Researcher: The target is DhaM, the phosphoryl donor subunit of Enterococcus dihydroxyacetone kinase: MNGILLVSHSKKITDGLKEMIEEMIGTDSKASIYSLGGMEDGRLGTSATKILDGIQECKDFRNIFIFCDIGSAVLSAEVAIEMASEELLKKIMLIDAPLVEGAFTVSVQASVMNSKEDILKDILSYY

The starting nanobody, numbered sequentially, is: QVQLVESGGGVVQTGDSLMLSCTVSGHISSYYIDGWFRQTPRKQREFVAAIRSKGGPTIYGNSVKGRFTVSRDNAKNMVYLRMNSLKPEDTAVYFCAVLGRKEERGVYYGRETYWGQGTQVTVSS

In silico complex, binder last:
Amino acid sequence: MNGILLVSHSKKITDGLKEMIEEMIGTDSKASIYSLGGMEDGRLGTSATKILDGIQECKDFRNIFIFCDIGSAVLSAEVAIEMASEELLKKIMLIDAPLVEGAFTVSVQASVMNSKEDILKDILSYY
Amino acid sequence: QVQLVESGGGVVQTGDSLMLSCTVSGHISSYYIDGWFRQTPRKQREFVAAIRSKGGPTIYGNSVKGRFTVSRDNAKNMVYLRMNSLKPEDTAVYFCAVLGRKEERGVYYGRETYWGQGTQVTVSS
Repeated sequence: MNGILLVSHSKKITDGLKEMIEEMIGTDSKASIYSLGGMEDGRLGTSATKILDGIQECKDFRNIFIFCDIGSAVLSAEVAIEMASEELLKKIMLIDAPLVEGAFTVSVQASVMNSKEDILKDILSYY
Repeated sequence: QVQLVESGGGVVQTGDSLMLSCTVSGHISSYYIDGWFRQTPRKQREFVAAIRSKGGPTIYGNSVKGRFTVSRDNAKNMVYLRMNSLKPEDTAVYFCAVLGRKEERGVYYGRETYWGQGTQVTVSS
């Protein structure tokens, strides 16, 4: 299992992106998609606590991939990663790629693959 | 190699303001985040505020948003936390931190975090 964590200032953006990805890969794939945009109450903003809760839900997964839309979302993700356990930290990768394109590309690969090197192959060619 | 020294803690009353500062010295990679965290004896360490190393966006913990402001002086390599409208529940040891990551071709992983020794803030009612 691979975790795909979507972070944005907008819950609606990450909810919509999750829906789009799940329509393509299904809900029974090796990739589990987490909509972590917005505050806990759904208002605009980011929450490191919400992101950390998403990371904790992936504790038994092989890989955890995090995608952010803009700067303060990256900040919130960085703080959440800092608060994660040392065991989880080995699985977490923060990907510097556009939120929609990057998350979609990685989710497709992560739906059928286990190796982070294979999963990230297509995204790394975009540089 | 990286050293962080907090200062500015003390005892204040409810409603007061206080400013903490953190001097960051040593060699740090090009991208890092300055953070403030706090800890009480009965609770896990709580996130307070963060700012990117060259300035830019800031984020705050829910319990301090609207009352606390994080900032930096890039020339002096100092990080500040201005705390307004202090409450007894703000009583804690405050830690400054530098949050870094390893990077390979746009993939950030691992942890390279440096912590200060902490400074006590006590807010009496």

Modeller: Every structure and effect here is predicted, and none comes from measurement.

Researcher: Take R101→E/R111→L in the binder's CDR3. R101 forms a salt bridge with target E78. R111 pairs with target E82 and E86 and hydrogen-bonds to the nearby backbone. True or false: these swaps boost affinity.

Modeller: False; predicted affinity falls sharply, and the starting design remains the incumbent. The variant has no reliable binding pose. Removing positive charges and adding a negative one probably suits this acidic helix poorly, though neither swap can be blamed alone.

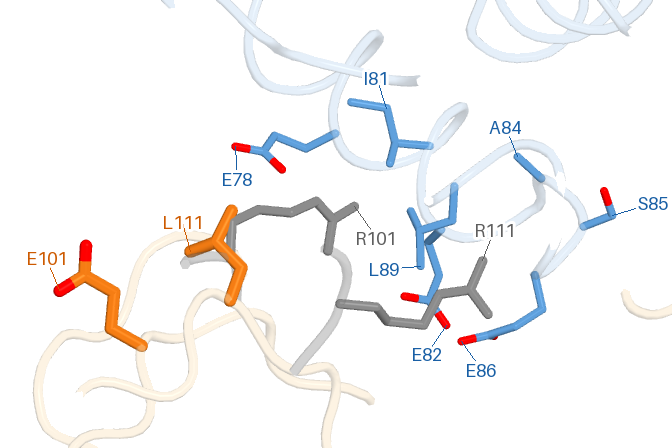
R101→E/R111→L laid onto the earlier pose near target E78, E82 and E86, with old side chains gray, new ones orange and target residues blue. Dashes in these pictures mark polar contacts in a single prediction; the text counts only contacts that most of the models share.

Researcher: In CDR3, G106 and Y108 make backbone hydrogen bonds with target D96 and L94 respectively, and Y108 rests against both. Does G106→R/Y108→F weaken the interaction?

Modeller: No, predicted binding is essentially unaffected, so the incumbent stays. The backbone bonds survive, and R106 adds a salt bridge to target D96 and contact with Y127. However, F108 no longer packs against target L94, and binder R101 loses its hold on target I81 and the E78 backbone. Gains and losses may cancel.

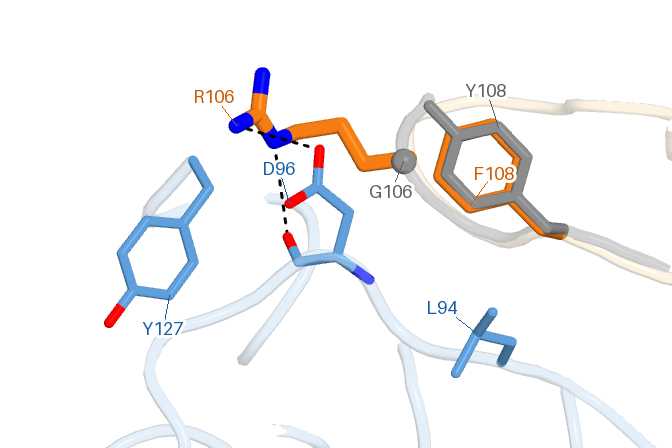
G106→R/Y108→F with target L94, D96 and Y127.

Researcher: CDR3's L99 lies against target E82, while G110 grazes target L89. Does the L99→D/G110→D variant bind less well than the incumbent?

Modeller: Yes, far less well in the prediction, and it is dropped. No dependable complex emerges. The new carboxylates would sit near an already acidic surface, so repulsion is a plausible cause.

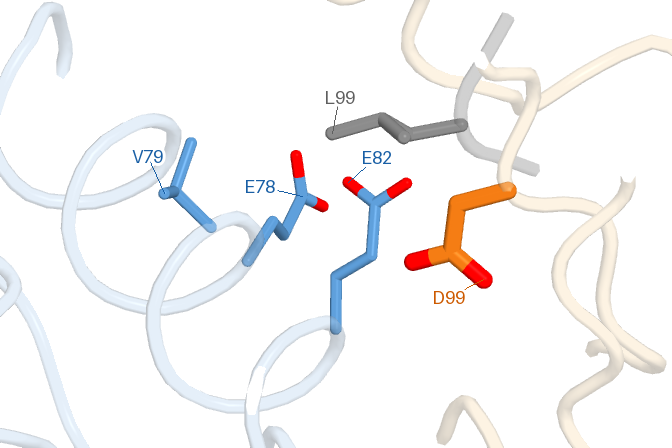
L99→D with target E78, V79 and E82.

Researcher: What verdict would you give R101→W/Y108→R? Binder R101 pairs with target E78 and touches I81, while Y108 lies along target L94 and D96.

Modeller: Favorable; predicted binding goes up, and this becomes the incumbent. W101 rests against target E78, and R108 forms a salt bridge with it while keeping the backbone bond to L94. Binder R52 also pairs with E78, although binder E103 now sits near the like-charged target D96. The swaps may cooperate, with tryptophan covering the glutamate while other arginines take over balancing its charge.

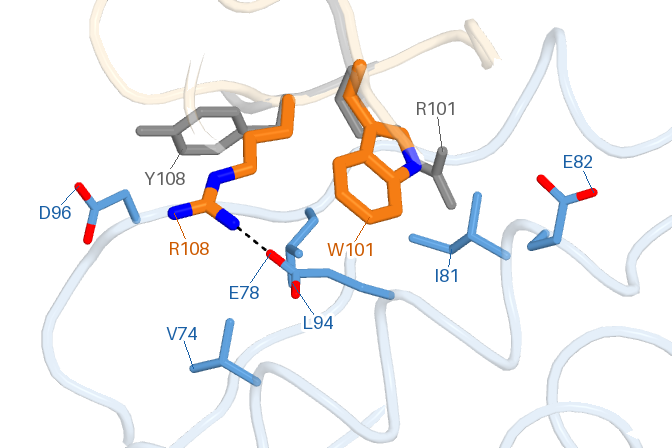
R101→W/Y108→R with target E78, I81, L94 and D96.

Researcher: In that design's CDR3, G110 brushes target I81 and L89, and T113 hydrogen-bonds to target E82. What's the binding verdict on G110→D/T113→Y?

Modeller: Unfavorable: much weaker predicted binding, with no trustworthy pose. The incumbent holds. Tyrosine may be too long to reproduce threonine's hydrogen bond, and aspartate again brings negative charge toward the acidic helix.

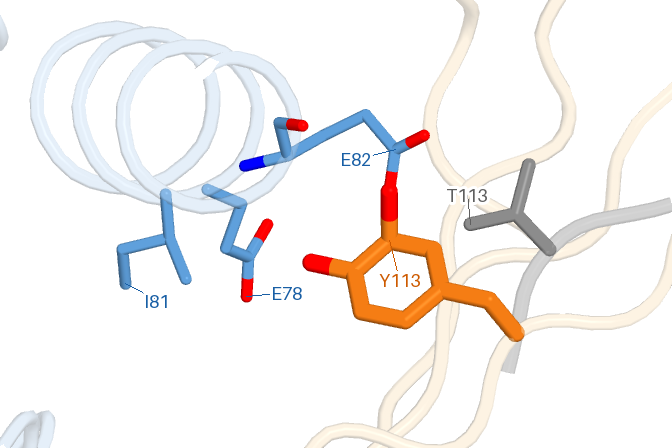
T113→Y with target E78, I81 and E82.

Researcher: A50 in CDR2 lightly contacts target L75 and V79, and V107 in CDR3 sits against target M93 and I95. True or false: A50→G/V107→L raises affinity.

Modeller: False; computed affinity drops steeply, and neither swap is kept. The variant cannot be placed with confidence, so contacts offer no explanation. Glycine might loosen the start of CDR2, or leucine might suit the extended CDR3 segment less well than a beta-branched residue does.

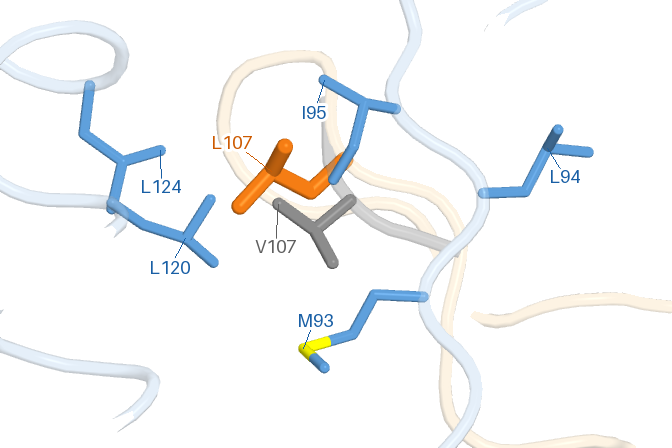
V107→L with target M93, I95, L120 and L124.

Researcher: Does A50→Y/L99→R weaken the interaction? The binder's alanine just reaches target L75 and V79, and its leucine leans on target E82.

Modeller: Yes, it is predicted to weaken it greatly, leaving the incumbent in place. There is no convincing pose. Arginine near a glutamate looks attractive, but both replacements are larger, and crowding could outweigh any benefit from charge.

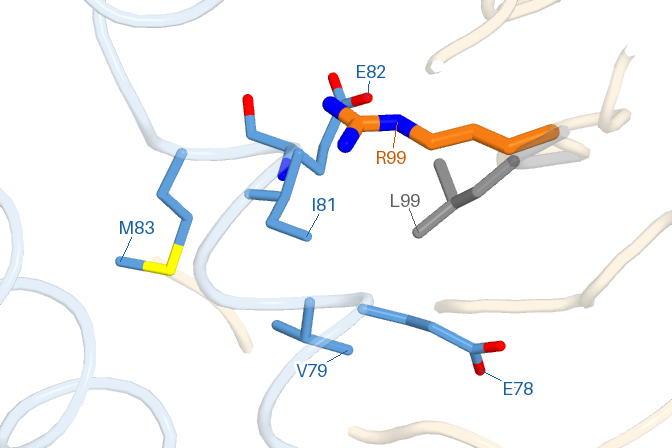
L99→R laid onto the earlier pose, with target E78, V79, E82 and M83.

Researcher: CDR3's R105 touches target L124 and hydrogen-bonds to its backbone, while G110 skims target I81 and L89. Does R105→Q/G110→M bind less well than the incumbent?

Modeller: Yes, modelled binding is far poorer, so it is set aside. Q105 only grazes target L124, M110 finds no lasting partner, and binder R111 loses its bond to the target's A84 backbone. Glutamine may lack the reach of arginine, and methionine may disturb the neighboring R111.

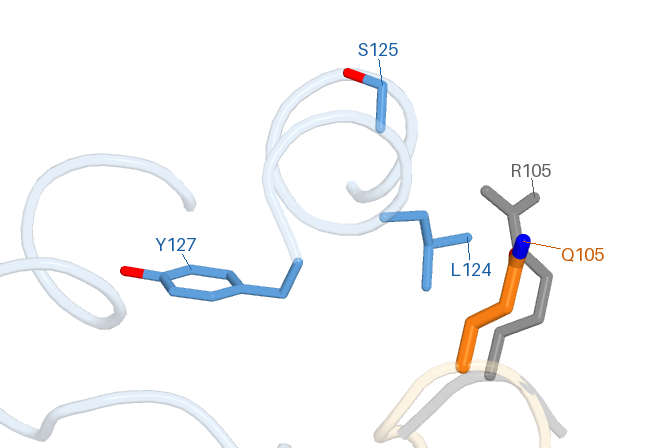
R105→Q with target L124, S125 and Y127.

Researcher: I33 in CDR1 contacts target L75 and E78. Binder R111 bonds to the target backbone at I81, E82 and A84 and pairs with E86. What verdict would you give I33→R/R111→F?

Modeller: Unfavorable; expected binding goes down a long way, and the incumbent stands. No reliable arrangement appears. Phenylalanine cannot supply arginine's hydrogen bonds or charge, which probably matters, but placing a charge against target L75 could also hurt.

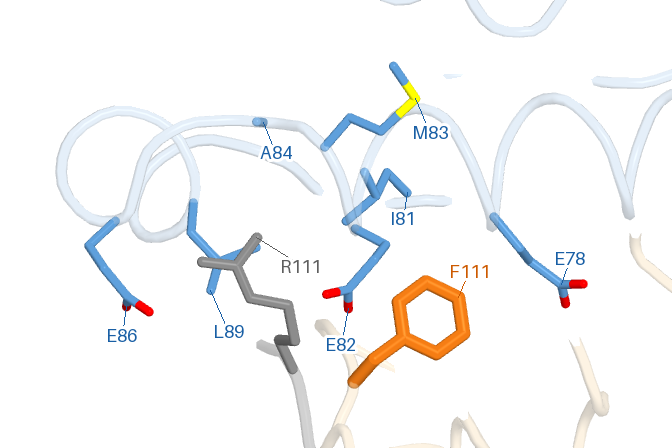
R111→F laid onto the earlier pose, with target I81, E82, A84 and E86.

Researcher: I59 in CDR2 nestles against target L75, S76 and V79, whereas Y109 in CDR3 hardly reaches target I92. What's the binding verdict on I59→F/Y109→L?

Modeller: Unfavorable: far weaker binding is predicted, the pose is uncertain, and the variant is discarded. A rigid ring may not fit where isoleucine meets the helix. Alternatively, Y109 may support the loop's shape despite its slight contact with the target.

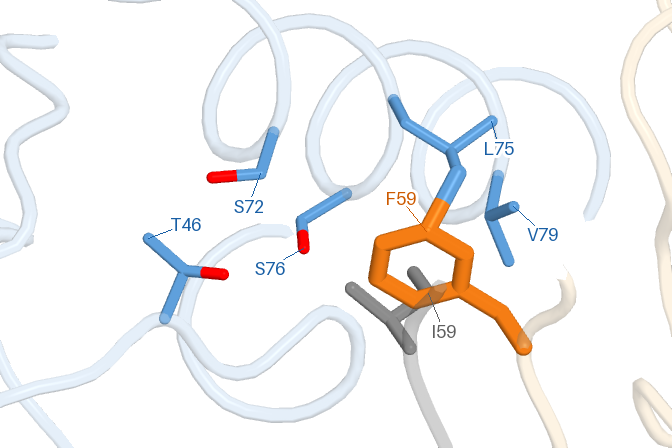
I59→F with target S72, L75, S76 and V79.

Researcher: Binder G106 offers only a backbone bond to target D96, and V107 contacts target M93 and I95. True or false: G106→L/V107→I boosts affinity.

Modeller: True, predicted affinity goes up, making this the incumbent. L106 keeps the backbone bond and reaches target I123, L124 and Y127. I107 retains valine's contacts and adds target L120 and L124, while binder R105 gains a bond to the Y127 backbone. Together the swaps probably bury more of the hydrophobic surface between the target's strand and its C-terminal helix.

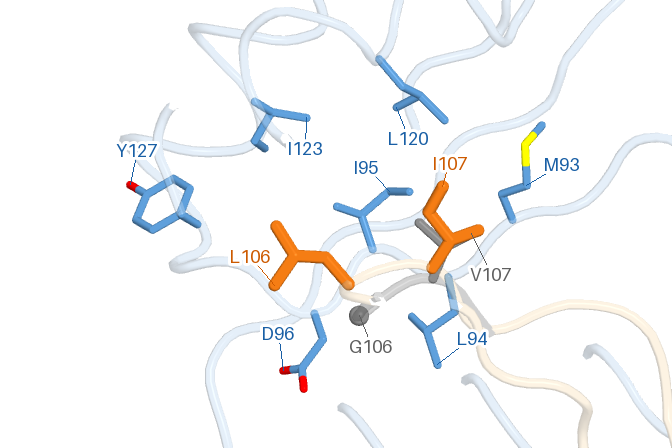
G106→L/V107→I with target M93, I95, D96, L120, I123 and Y127.

Researcher: D34 in CDR1 has no stable target contact, and binder T113 both touches and hydrogen-bonds to target E82. Does D34→L/T113→S weaken the interaction?

Modeller: No, the modelled interaction tightens, and both swaps join the incumbent. S113 keeps the hydrogen bond, and L34 still has no steady partner on the target. Elsewhere, binder R52 settles against target L75, and binder W115 against E82. The swapped residues' own contacts don't explain the gain, which may come from a subtle reseating of the binder.

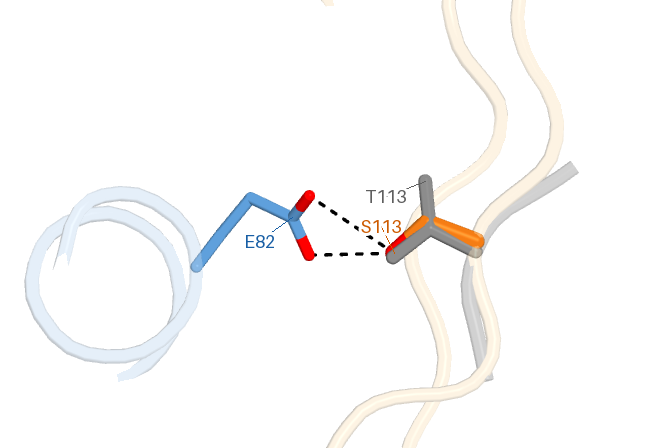
T113→S with target E82.

Researcher: In CDR2, A50 sits at the edge of target L75 and V79, and I59 covers those residues and S76. Does A50→L/I59→R bind less well than the incumbent?

Modeller: Yes, much less well by prediction, with no credible pose, so nothing changes. Arginine would put a charge on a largely hydrophobic patch, and leucine may crowd it. Smaller and larger replacements for A50 have now both fared badly, though always alongside another swap.

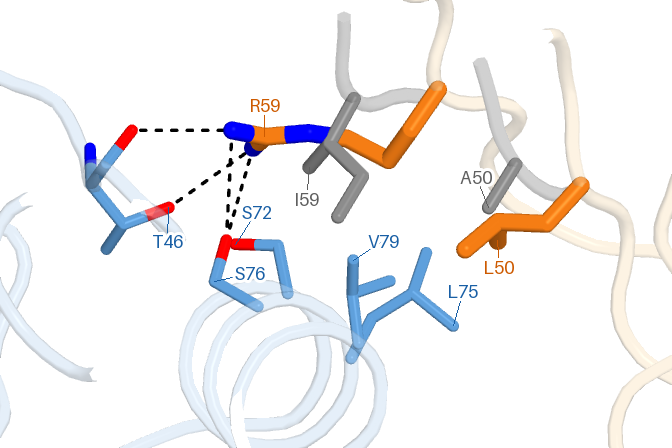
A50→L/I59→R with target S72, L75, S76 and V79.

Researcher: Binder L99 contacts target E82, while R108 pairs with target E78 and bonds to the L94 backbone. What verdict would you give L99→H/R108→T?

Modeller: Unfavorable; computed binding falls heavily, and the incumbent is retained. H99 gains a hydrogen bond to target E82 and T108 keeps the backbone bond, but that position's salt bridge disappears, as does binder R52's contact with target L75. The bridge may matter especially now that position 101 is uncharged, although burying a polar histidine could also be costly.

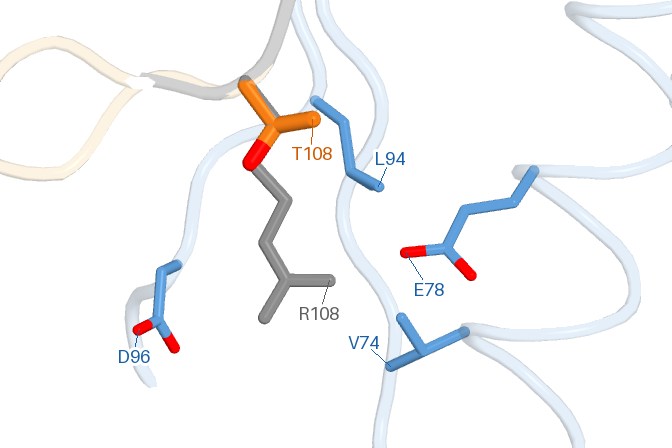
R108→T with target V74, E78, L94 and D96.

Researcher: P57 in CDR2 rests on target G71 and S72, and binder G110 makes only glancing contact with target I81 and L89. What's the binding verdict on P57→I/G110→R?

Modeller: Unfavorable: weaker predicted binding, so it isn't carried forward. I57 keeps proline's contacts, R110 forms salt bridges with target E82 and E86, and some packing is gained elsewhere. Yet binder I107 loses target M93 and I95, and binder N62 loses its bond to target E40. The new bridges may come at the price of shifting CDR3 away from its hydrophobic seat.

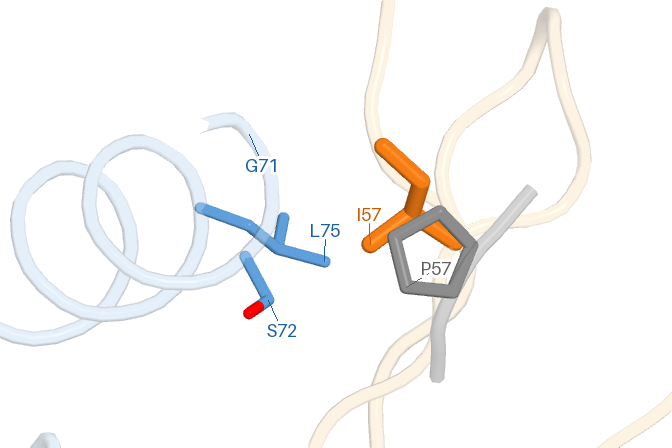
P57→I with target G71, S72 and L75.

Researcher: Binder R105 bonds to the target backbone at L124 and Y127. R111 does so at E82 and A84, and also pairs with E86. True or false: R105→W/R111→K improves affinity.

Modeller: False; predicted affinity goes down, and the incumbent stays. W105 lies against target L124 and Y127 but loses the Y127 hydrogen bond. K111 keeps the salt bridge but loses the A84 bond. This suggests that arginine's ability to donate hydrogen bonds in several directions matters beyond its charge.

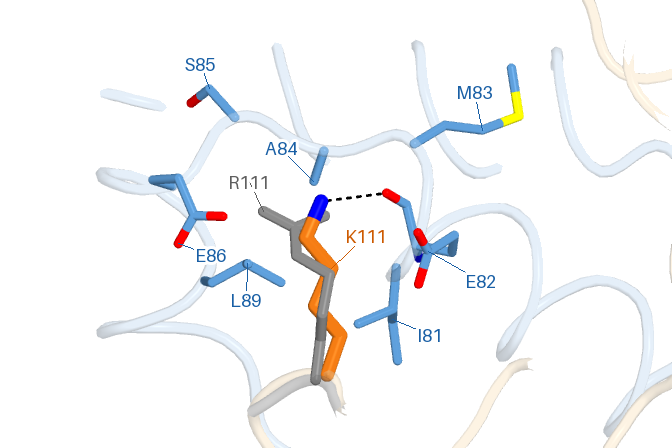
R111→K with target E82, A84, E86 and L89.

Researcher: Which design comes out best overall?

Modeller: The one carrying D34→L/R101→W/G106→L/V107→I/Y108→R/T113→S. It has a confidently modelled interface and is predicted to bind far better than the start: QVQLVESGGGVVQTGDSLMLSCTVSGHISSYYILGWFRQTPRKQREFVAAIRSKGGPTIYGNSVKGRFTVSRDNAKNMVYLRMNSLKPEDTAVYFCAVLGWKEERLIRYGRESYWGQGTQVTVSS

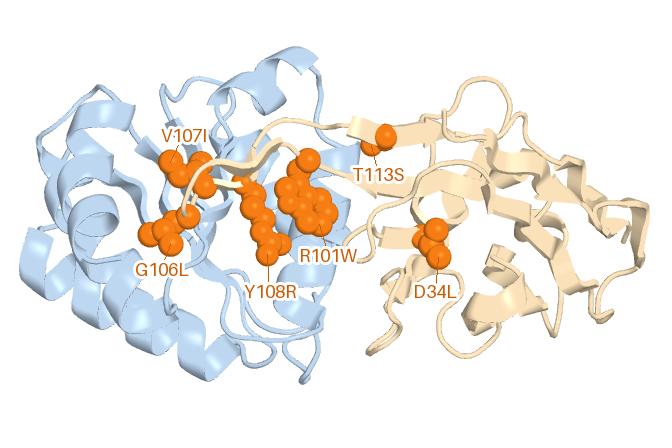
The whole final complex, with the target pale blue, the binder pale orange and side chains that differ from the start as orange spheres.

Researcher: What does this target want from a binder?

Modeller: The predictions favor positive charges and hydrogen-bond donors placed precisely along its acidic helix. Binder R52 and R108 pair with target E78, with W101 alongside. Binder R111 holds target E86 and the nearby backbone, and a small hydroxyl side chain at 113 reaches E82.

They also favor keeping the backbone pairing of binder 106 and 108 with target D96 and L94. Beside it, leucine at 106 and isoleucine at 107 cover the target's M93, I95 and C-terminal helix, while R105 bonds to the backbone there. Binder I33, F37, F47 and I59 supply hydrophobic contact around target L75, V79 and M83.

The predictions discourage new acidic residues facing the acidic helix, replacing R105 or R111, polar residues at 99, and extra bulk at 59 or 113. They also favor leaving A50 and G110 alone. Because every swap comes paired with another, these preferences for single positions remain inferences.